Redesigning a minibinder against a cellobiose-specific IIB protein

The target is the PTS system cellobiose-specific IIB component from Bacillota: MVRIIVCCSQGMSSSALMQKMRSYITNAGVDAEVKAATTSQIMSAEMDFDIVMLGPQIRFEKKKLQAAFPDKVIEVIPMQSYGRLDGEGVVKFGLRLLEEKKG

The starting design is a helical minibinder of 85 residues: SEEEFAEIARQIAEESTDLREAIDMLEAAYDVAYDAIEELYDMLDSGELSEDEREEAREAIREFKEYGDILMRFIFALLAALDSQ

Here is the predicted structure of the unmutated complex.
Amino acid sequence: MVRIIVCCSQGMSSSALMQKMRSYITNAGVDAEVKAATTSQIMSAEMDFDIVMLGPQIRFEKKKLQAAFPDKVIEVIPMQSYGRLDGEGVVKFGLRLLEEKKG
Amino acid sequence: SEEEFAEIARQIAEESTDLREAIDMLEAAYDVAYDAIEELYDMLDSGELSEDEREEAREAIREFKEYGDILMRFIFALLAALDSQ
């Protein structure tokens, strides 16, 4: 099971996207789950994850997270995907990044 | 950039089946942009950001505002087209 964290600021902007991501995962039978977390929660909690996908509004958090988790995939959701609420596109992007990391 | 944001708005409109759907989708994108702006202002008010992070947050606000302005221009153009039917 792929564990995707959508890193957010606890505002409403990411909730619609995550709903679309979960719908795609369910409908397409993707072996993945999506959870929300803030940067502080990721840094302080023992969360199991394969990838963190950052909302573009907090893209400046990428360096901090990558330094803390050098072996994990940390990436910013493209503005085009975020603004269009393209849940399928975001899930596919995350899975592609994980596949490229495996080599 | 303005060109990149205009392309996003154009793609949203082109994926729609009619003018009403295009307007609805552009309005949804506008709402997301302004929710993100509100989140950024809340972070700036929290006092928890470094000075470099504050500058990045202000830049993100500017980008989302530019995006929102472009979305609203498309919405108004489509509303005018709808009224002409």

At the outset, the binder's first helix lies against target M79, Q80 and R84. Its second helix reaches the target's polar S9, S13 and Q57, along with Y82 and L85. Its third helix runs from target M79 and G83 to the positively charged R59 and the aromatic F60. All structures and binding effects here are computed predictions, so experiments might show something different.

Each variant is compared with the reference, meaning the best design so far, and substitutions always refer to the binder.

Is the interaction with the target likely to be reinforced by Q11E?

Prediction: No, it is likely left as it is. In the first helix, binder Q11 hydrogen bonds to target Q80, whereas the negatively charged E11 forms a salt bridge with target R84. One polar contact seems to replace another of similar value, and the starting design remains the reference.

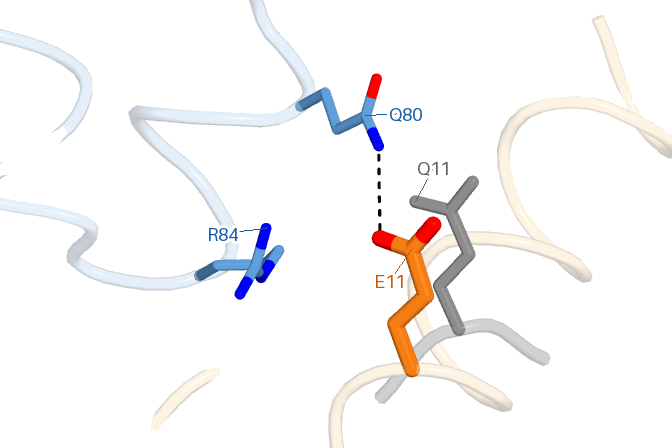
Q11E beside target Q80 and R84, with the old side chain in gray, the new one in orange and target residues in blue. Here and below, any dashes link polar atoms that lie close in one sampled model; only those that persist from model to model count as bonds in the text.

Does combining L49P, E56W and F64Y sacrifice binding strength?

Prediction: Yes, modelled strength is sacrificed. In the reference, binder loop residue L49 grazes target F60, while in the third helix E56 rests against that ring and F64 against target Q57 and M79. The variant cannot be placed reliably on the target. A stiffer loop, a bulky tryptophan or an added hydroxyl could each be responsible, and none is kept.

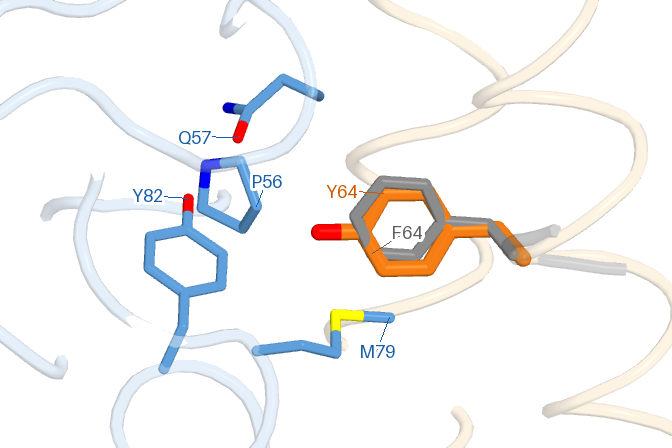
F64Y with target P56, Q57, M79 and Y82, the variant overlaid on the earlier design's pose.

Is the variant with A36N and E63W worth synthesizing if the goal is tighter binding?

Prediction: No, it is expected to bind worse. Binder A36, in the second helix, sits against target Q57, and binder E63, in the third, pairs with target R59. Asparagine needs more room than alanine, and tryptophan cannot make a salt bridge. Either could matter, but no dependable arrangement of the complex emerges to tell them apart.

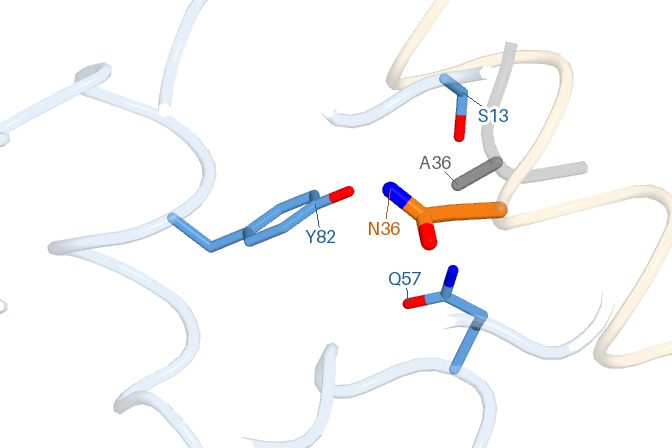
A36N with target S13, Q57 and Y82.

Is E39W bad news for binding?

Prediction: Yes, predicted binding suffers. From the second helix, binder E39 hydrogen bonds to target S9, S13 and Q57 and to the backbone of M12 and S13, while also touching G11. With tryptophan there, the binder's placement becomes uncertain. This lone substitution suggests that the site suits a compact carboxylate accepting hydrogen bonds, a job that a large indole ring cannot do.

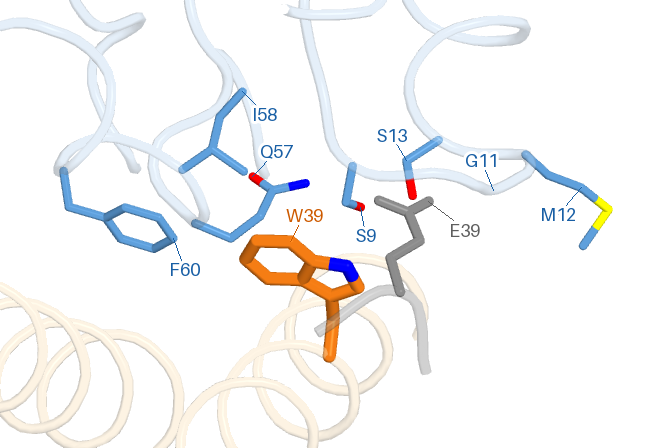
E39W among target S9, G11, M12, S13, Q57, I58 and F60.

Is the variant with D35L, E39R and E63D worse at binding than the reference?

Prediction: Yes, it is computed to be worse, with no clear binding position. Leucine replaces the binder aspartate beside target S13, arginine puts a positive hydrogen bond donor in place of binder E39, and D63 shortens the acid that reaches target R59. The charge reversal is a plausible cause, given E39W, though it is not tested separately.

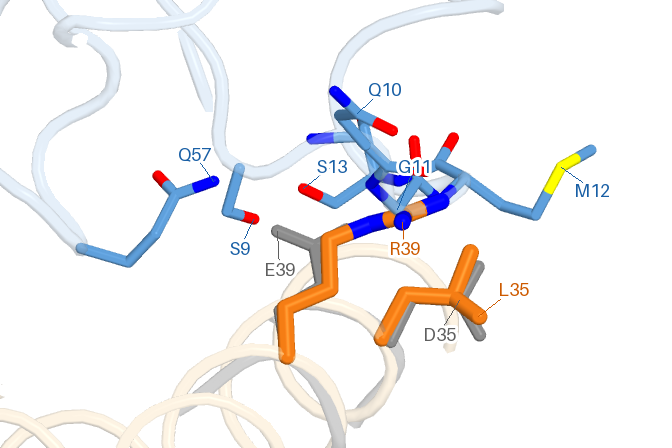
E39R and D35L with target S9, Q10, G11, M12, S13 and Q57, the variant overlaid on the earlier design's pose.

Do I12M, A36V and E56D make the binder bind better?

Prediction: No, it is expected to bind worse. The original residues, one on each binder helix, lean on target R84, Q57 and F60, respectively. The variant's position is too uncertain for new contacts to be read. Branched valine might crowd target Q57, but the other substitutions could also contribute. The starting design is still the reference.

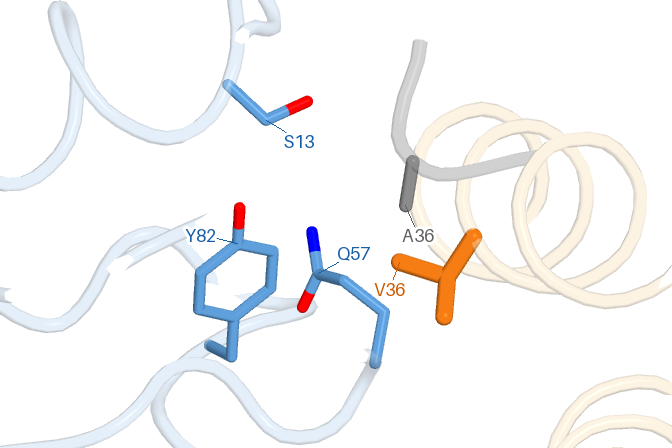
A36V with target S13, Q57 and Y82.

Are A28E, E53D and A60S likely to reinforce the interaction?

Prediction: Yes, the modelled interaction is greatly reinforced. In the second helix, binder A28 has no steady partner, but E28 reaches target L85. In the third, A60 only brushes target Q57 and R59, whereas S60 nestles against Q57 and hydrogen bonds to its backbone. Binder D53 stays against target F60 and near the like-charged E61, but loses the salt bridge to target K64.

Binder L40 and A57 also gain contact with target F60, and binder F64 with target P56. The serine's hydrogen bond is an attractive explanation, although the gain belongs to the three substitutions together. All are carried into the new reference.

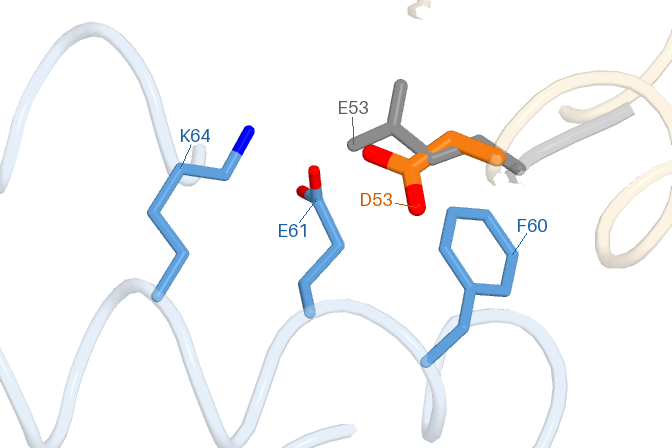
E53D with target F60, E61 and K64.

Does the combination of Q11E, D52E and Y67L sacrifice binding strength?

Prediction: Yes, predicted strength falls. Binder Q11 now rests against target R84, and E11 adds a salt bridge there and a hydrogen bond to target Q80. In the third helix, L67 gives up the tyrosine's contact with target M79 and its hydrogen bond to the G83 backbone. Binder position 52 has no steady partner either way. Added polar contacts evidently do not guarantee improvement, and the set is dropped.

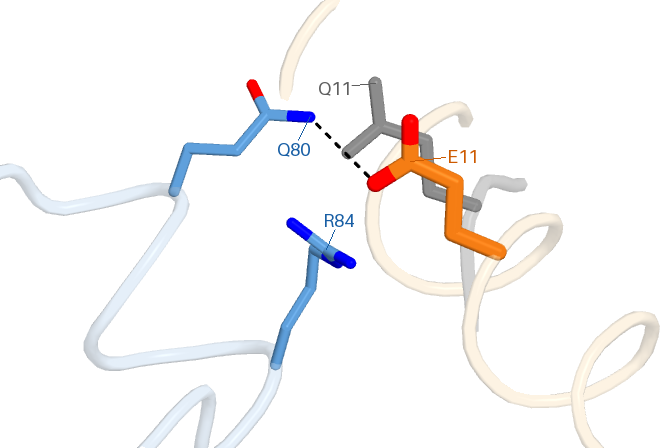
Q11E with target Q80 and R84.

For tighter binding, is the variant with S16A and V32A worth synthesizing?

Prediction: Yes, it is likely worth it, as computed binding improves. Binder position 16 lies in a loop, without steady target contact before or after. In the second helix, V32 presses on target Y82, while A32 only skims target S13 and L85. Binder E28 gains a salt bridge to target K20, so the smaller side chain may let the helix settle more favorably. Both substitutions join the reference.

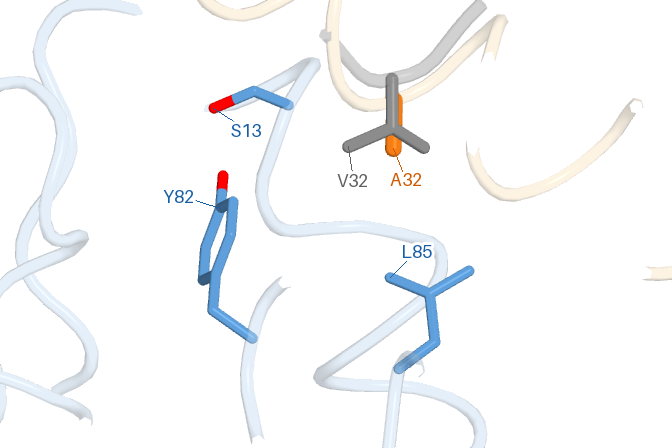
V32A with target S13, Y82 and L85.

Does the variant with L49A, D53N and Y67L bind worse than the reference?

Prediction: Yes, it is modelled as worse. Binder N53 keeps contact with target F60 and removes a like charge near target E61, while position 49 has no steady contact in either form. Binder L67 loses the hydrogen bond to target G83 and hardly reaches G83 or M79. The first helix gains contacts with target Q80 and R84, but binder F5 leaves target M79 and binder M43 leaves target I58. No single cause stands out, and the reference is retained.

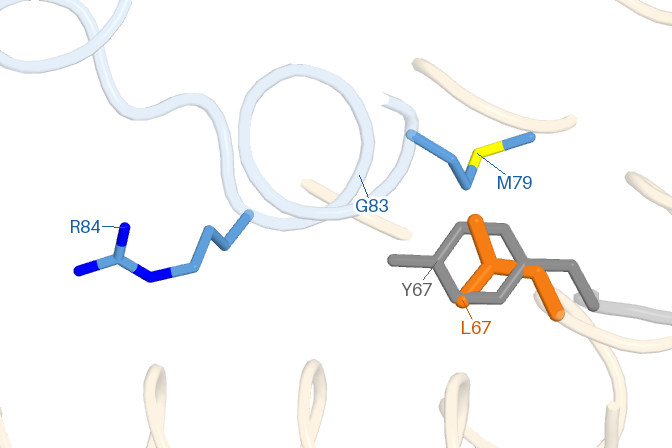
Y67L with target M79, G83 and R84.

Do I8L and A29M give the binder a better hold on the target?

Prediction: No, the expected hold is weaker. Binder I8 fits against target M79, Q80 and G83, whereas L8 merely grazes R84. In the second helix, M29 lies against target R84 and L85, where alanine only brushes G83 and L85. Binder E7 and Q11 gain contacts with target R84, but binder I12 and E15 lose theirs, and F5 parts from target M79. The pair appears to shift the first helix unfavorably and is discarded.

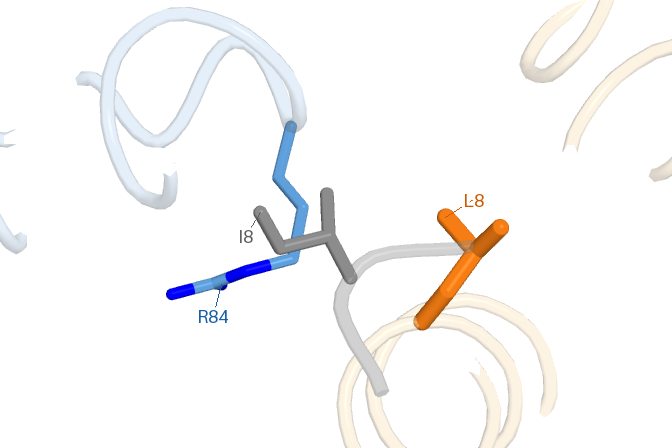
I8L with target R84, the old binder overlaid on the new pose.

Is L40A likely to reinforce the interaction?

Prediction: Yes, it is likely reinforced. In the second helix, binder L40 contacts target Q57 and F60, while A40 scarcely meets Q57. Binder M43 loses target I58, but binder L49 gains target F60, and I8 and Q11 gain packing and a hydrogen bond, respectively, with target R84. Removing bulk here probably lets other parts of the binder fit better. L40A is carried forward.

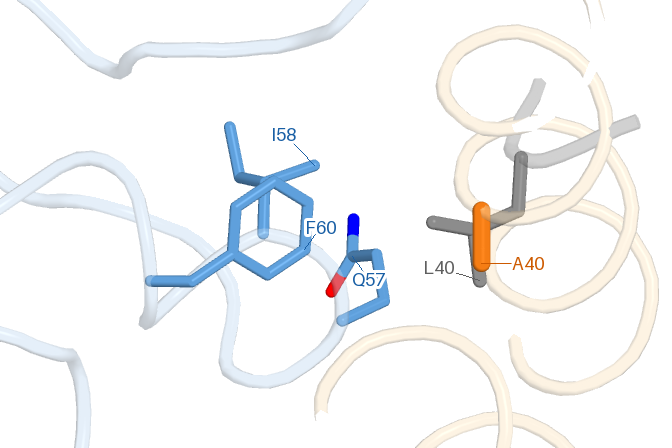
L40A with target Q57, I58 and F60.

Do S60V and A77Q sacrifice binding strength?

Prediction: Yes, computed strength is lost. Binder V60 touches target Q57 and R59 but has no hydroxyl to bond with the Q57 backbone. Binder position 77, also in the third helix, has no steady target contact in either form. Although binder D35 and E39 gain contacts around target S13 and Q57, the missing serine hydrogen bond plausibly outweighs them. An indirect effect of A77Q remains possible, and neither is kept.

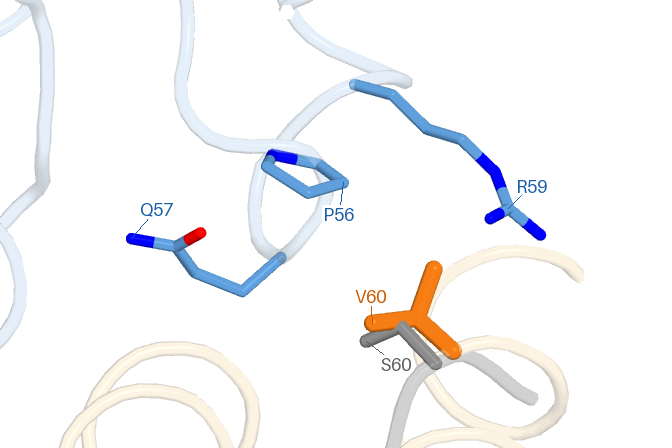
S60V with target P56, Q57 and R59.

Is Y67L alone worth synthesizing for tighter binding?

Prediction: Probably not, since modelled binding looks unchanged. Leucine again loses the hydrogen bond to the target G83 backbone and keeps only slight contact with target M79 and G83. The tyrosine's contacts thus seem dispensable in this reference, which cautions against blaming Y67L alone for the earlier setbacks that include it. The reference keeps Y67.

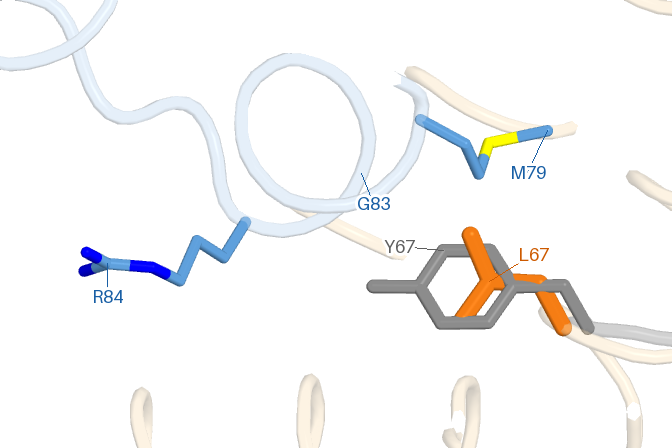
Y67L beside target M79, G83 and R84.

Are E14A, T17S and E56D bad news for binding?

Prediction: No, the expected effect is neutral. Binder positions 14, in the first helix, and 17, in the following loop, have no steady target contacts before or after. Binder D56 preserves the glutamate's salt bridge to target R59 and contact with F60, and also leans against R59. Binder E39 loses its hydrogen bond to the target S9 backbone without evident net cost. The reference stands.

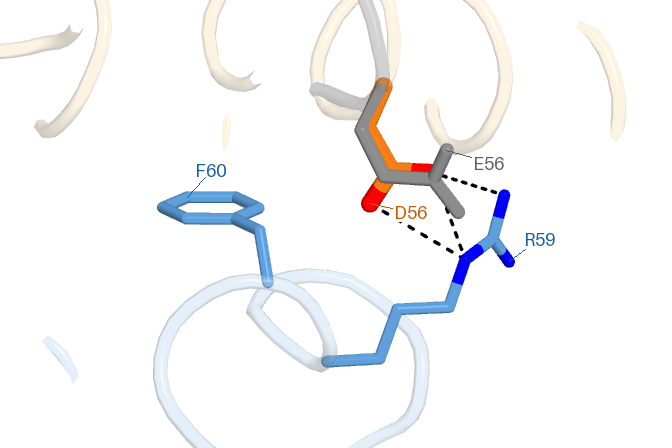
E56D with target R59 and F60.

Is the variant with only E56D worse at binding than the reference?

Prediction: No, it is computed to be about equivalent. Aspartate again engages target R59 and F60, although binder Q11 loses its hydrogen bond to target R84. Either acid apparently has enough reach here, and the reference keeps E56.

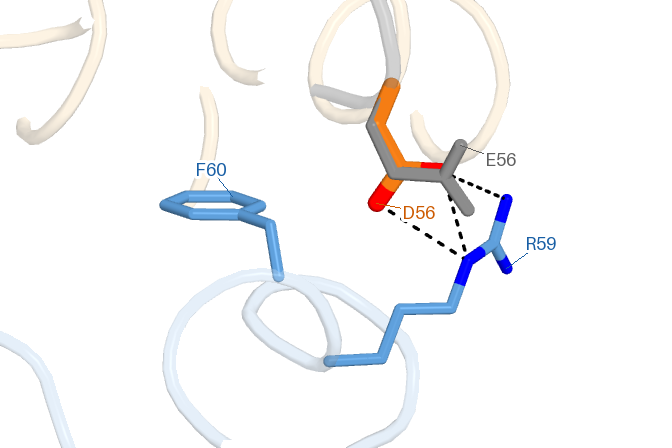
E56D beside target R59 and F60.

Do D42N, E63V and Y67F make the binder bind better?

Prediction: No, predicted binding is far worse. In the reference, binder D42 in the second helix hydrogen bonds to target Q10, E63 pairs with target R59, and Y67 contacts target M79 and G83. None of the replacements holds a steady contact. Binder Q11 also loses its hydrogen bond to target R84, and binder E39 and M43 lose contacts with target S9. Removing several polar attachments at once may loosen the whole interface, though their individual shares are unknown.

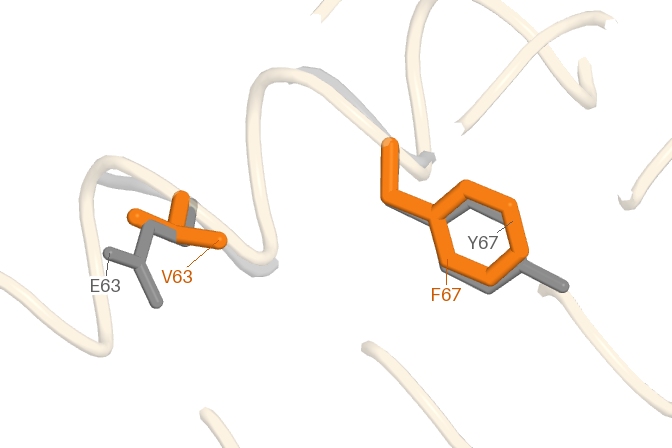
Y67F and E63V, the old binder overlaid on the new pose, with no target residue near enough to draw.

Is the interaction likely to be reinforced by A36S?

Prediction: No, it is likely left about the same. Binder S36 retains the alanine's contact with target Q57 and adds a hydrogen bond to target Y82, while binder Q11 loses its bond to target R84. A small polar side chain seems to fit without net benefit, so the substitution is not adopted.

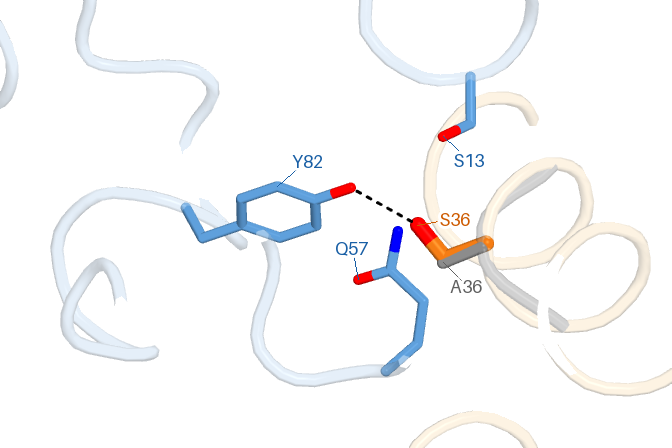
A36S with target S13, Q57 and Y82.

The best design overall carries S16A, A28E, V32A, L40A, E53D and A60S. Its interface is confidently modelled, and it is predicted to bind far better than the starting design: SEEEFAEIARQIAEEATDLREAIDMLEEAYDAAYDAIEEAYDMLDSGELSEDDREEARESIREFKEYGDILMRFIFALLAALDSQ

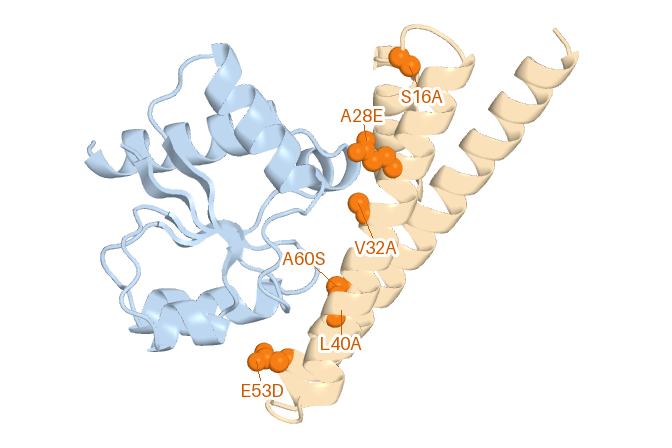
The whole final complex, with the target in pale blue, the binder in pale orange and side chains that differ from the start as orange spheres.

The predictions favor a binder that surrounds target Q57 with hydrogen bonding partners and little excess bulk. That means glutamate at binder position 39, which also reaches target S9, serine at 60, alanine at 40, and alanine or serine at 36. Alanine at binder position 32 is favored too, though only tested alongside S16A. Around this center, hydrophobic binder residues F5, I8 and F64 cover target M79, while binder M43, L49 and A57 gather around target F60.

At the edges, the favored design offers acids: binder E15 for target R84, E28 for target K20, E63 and either acid at 56 for target R59, and D42 for target Q10. The predictions argue against tryptophan at binder position 39 and, less certainly because the substitutions come in groups, against arginine at 39, valine or asparagine at 36, valine at 60, and I8L with A29M. The combination they disfavor most strongly removes the charges of binder D42 and E63 together with the hydroxyl of Y67.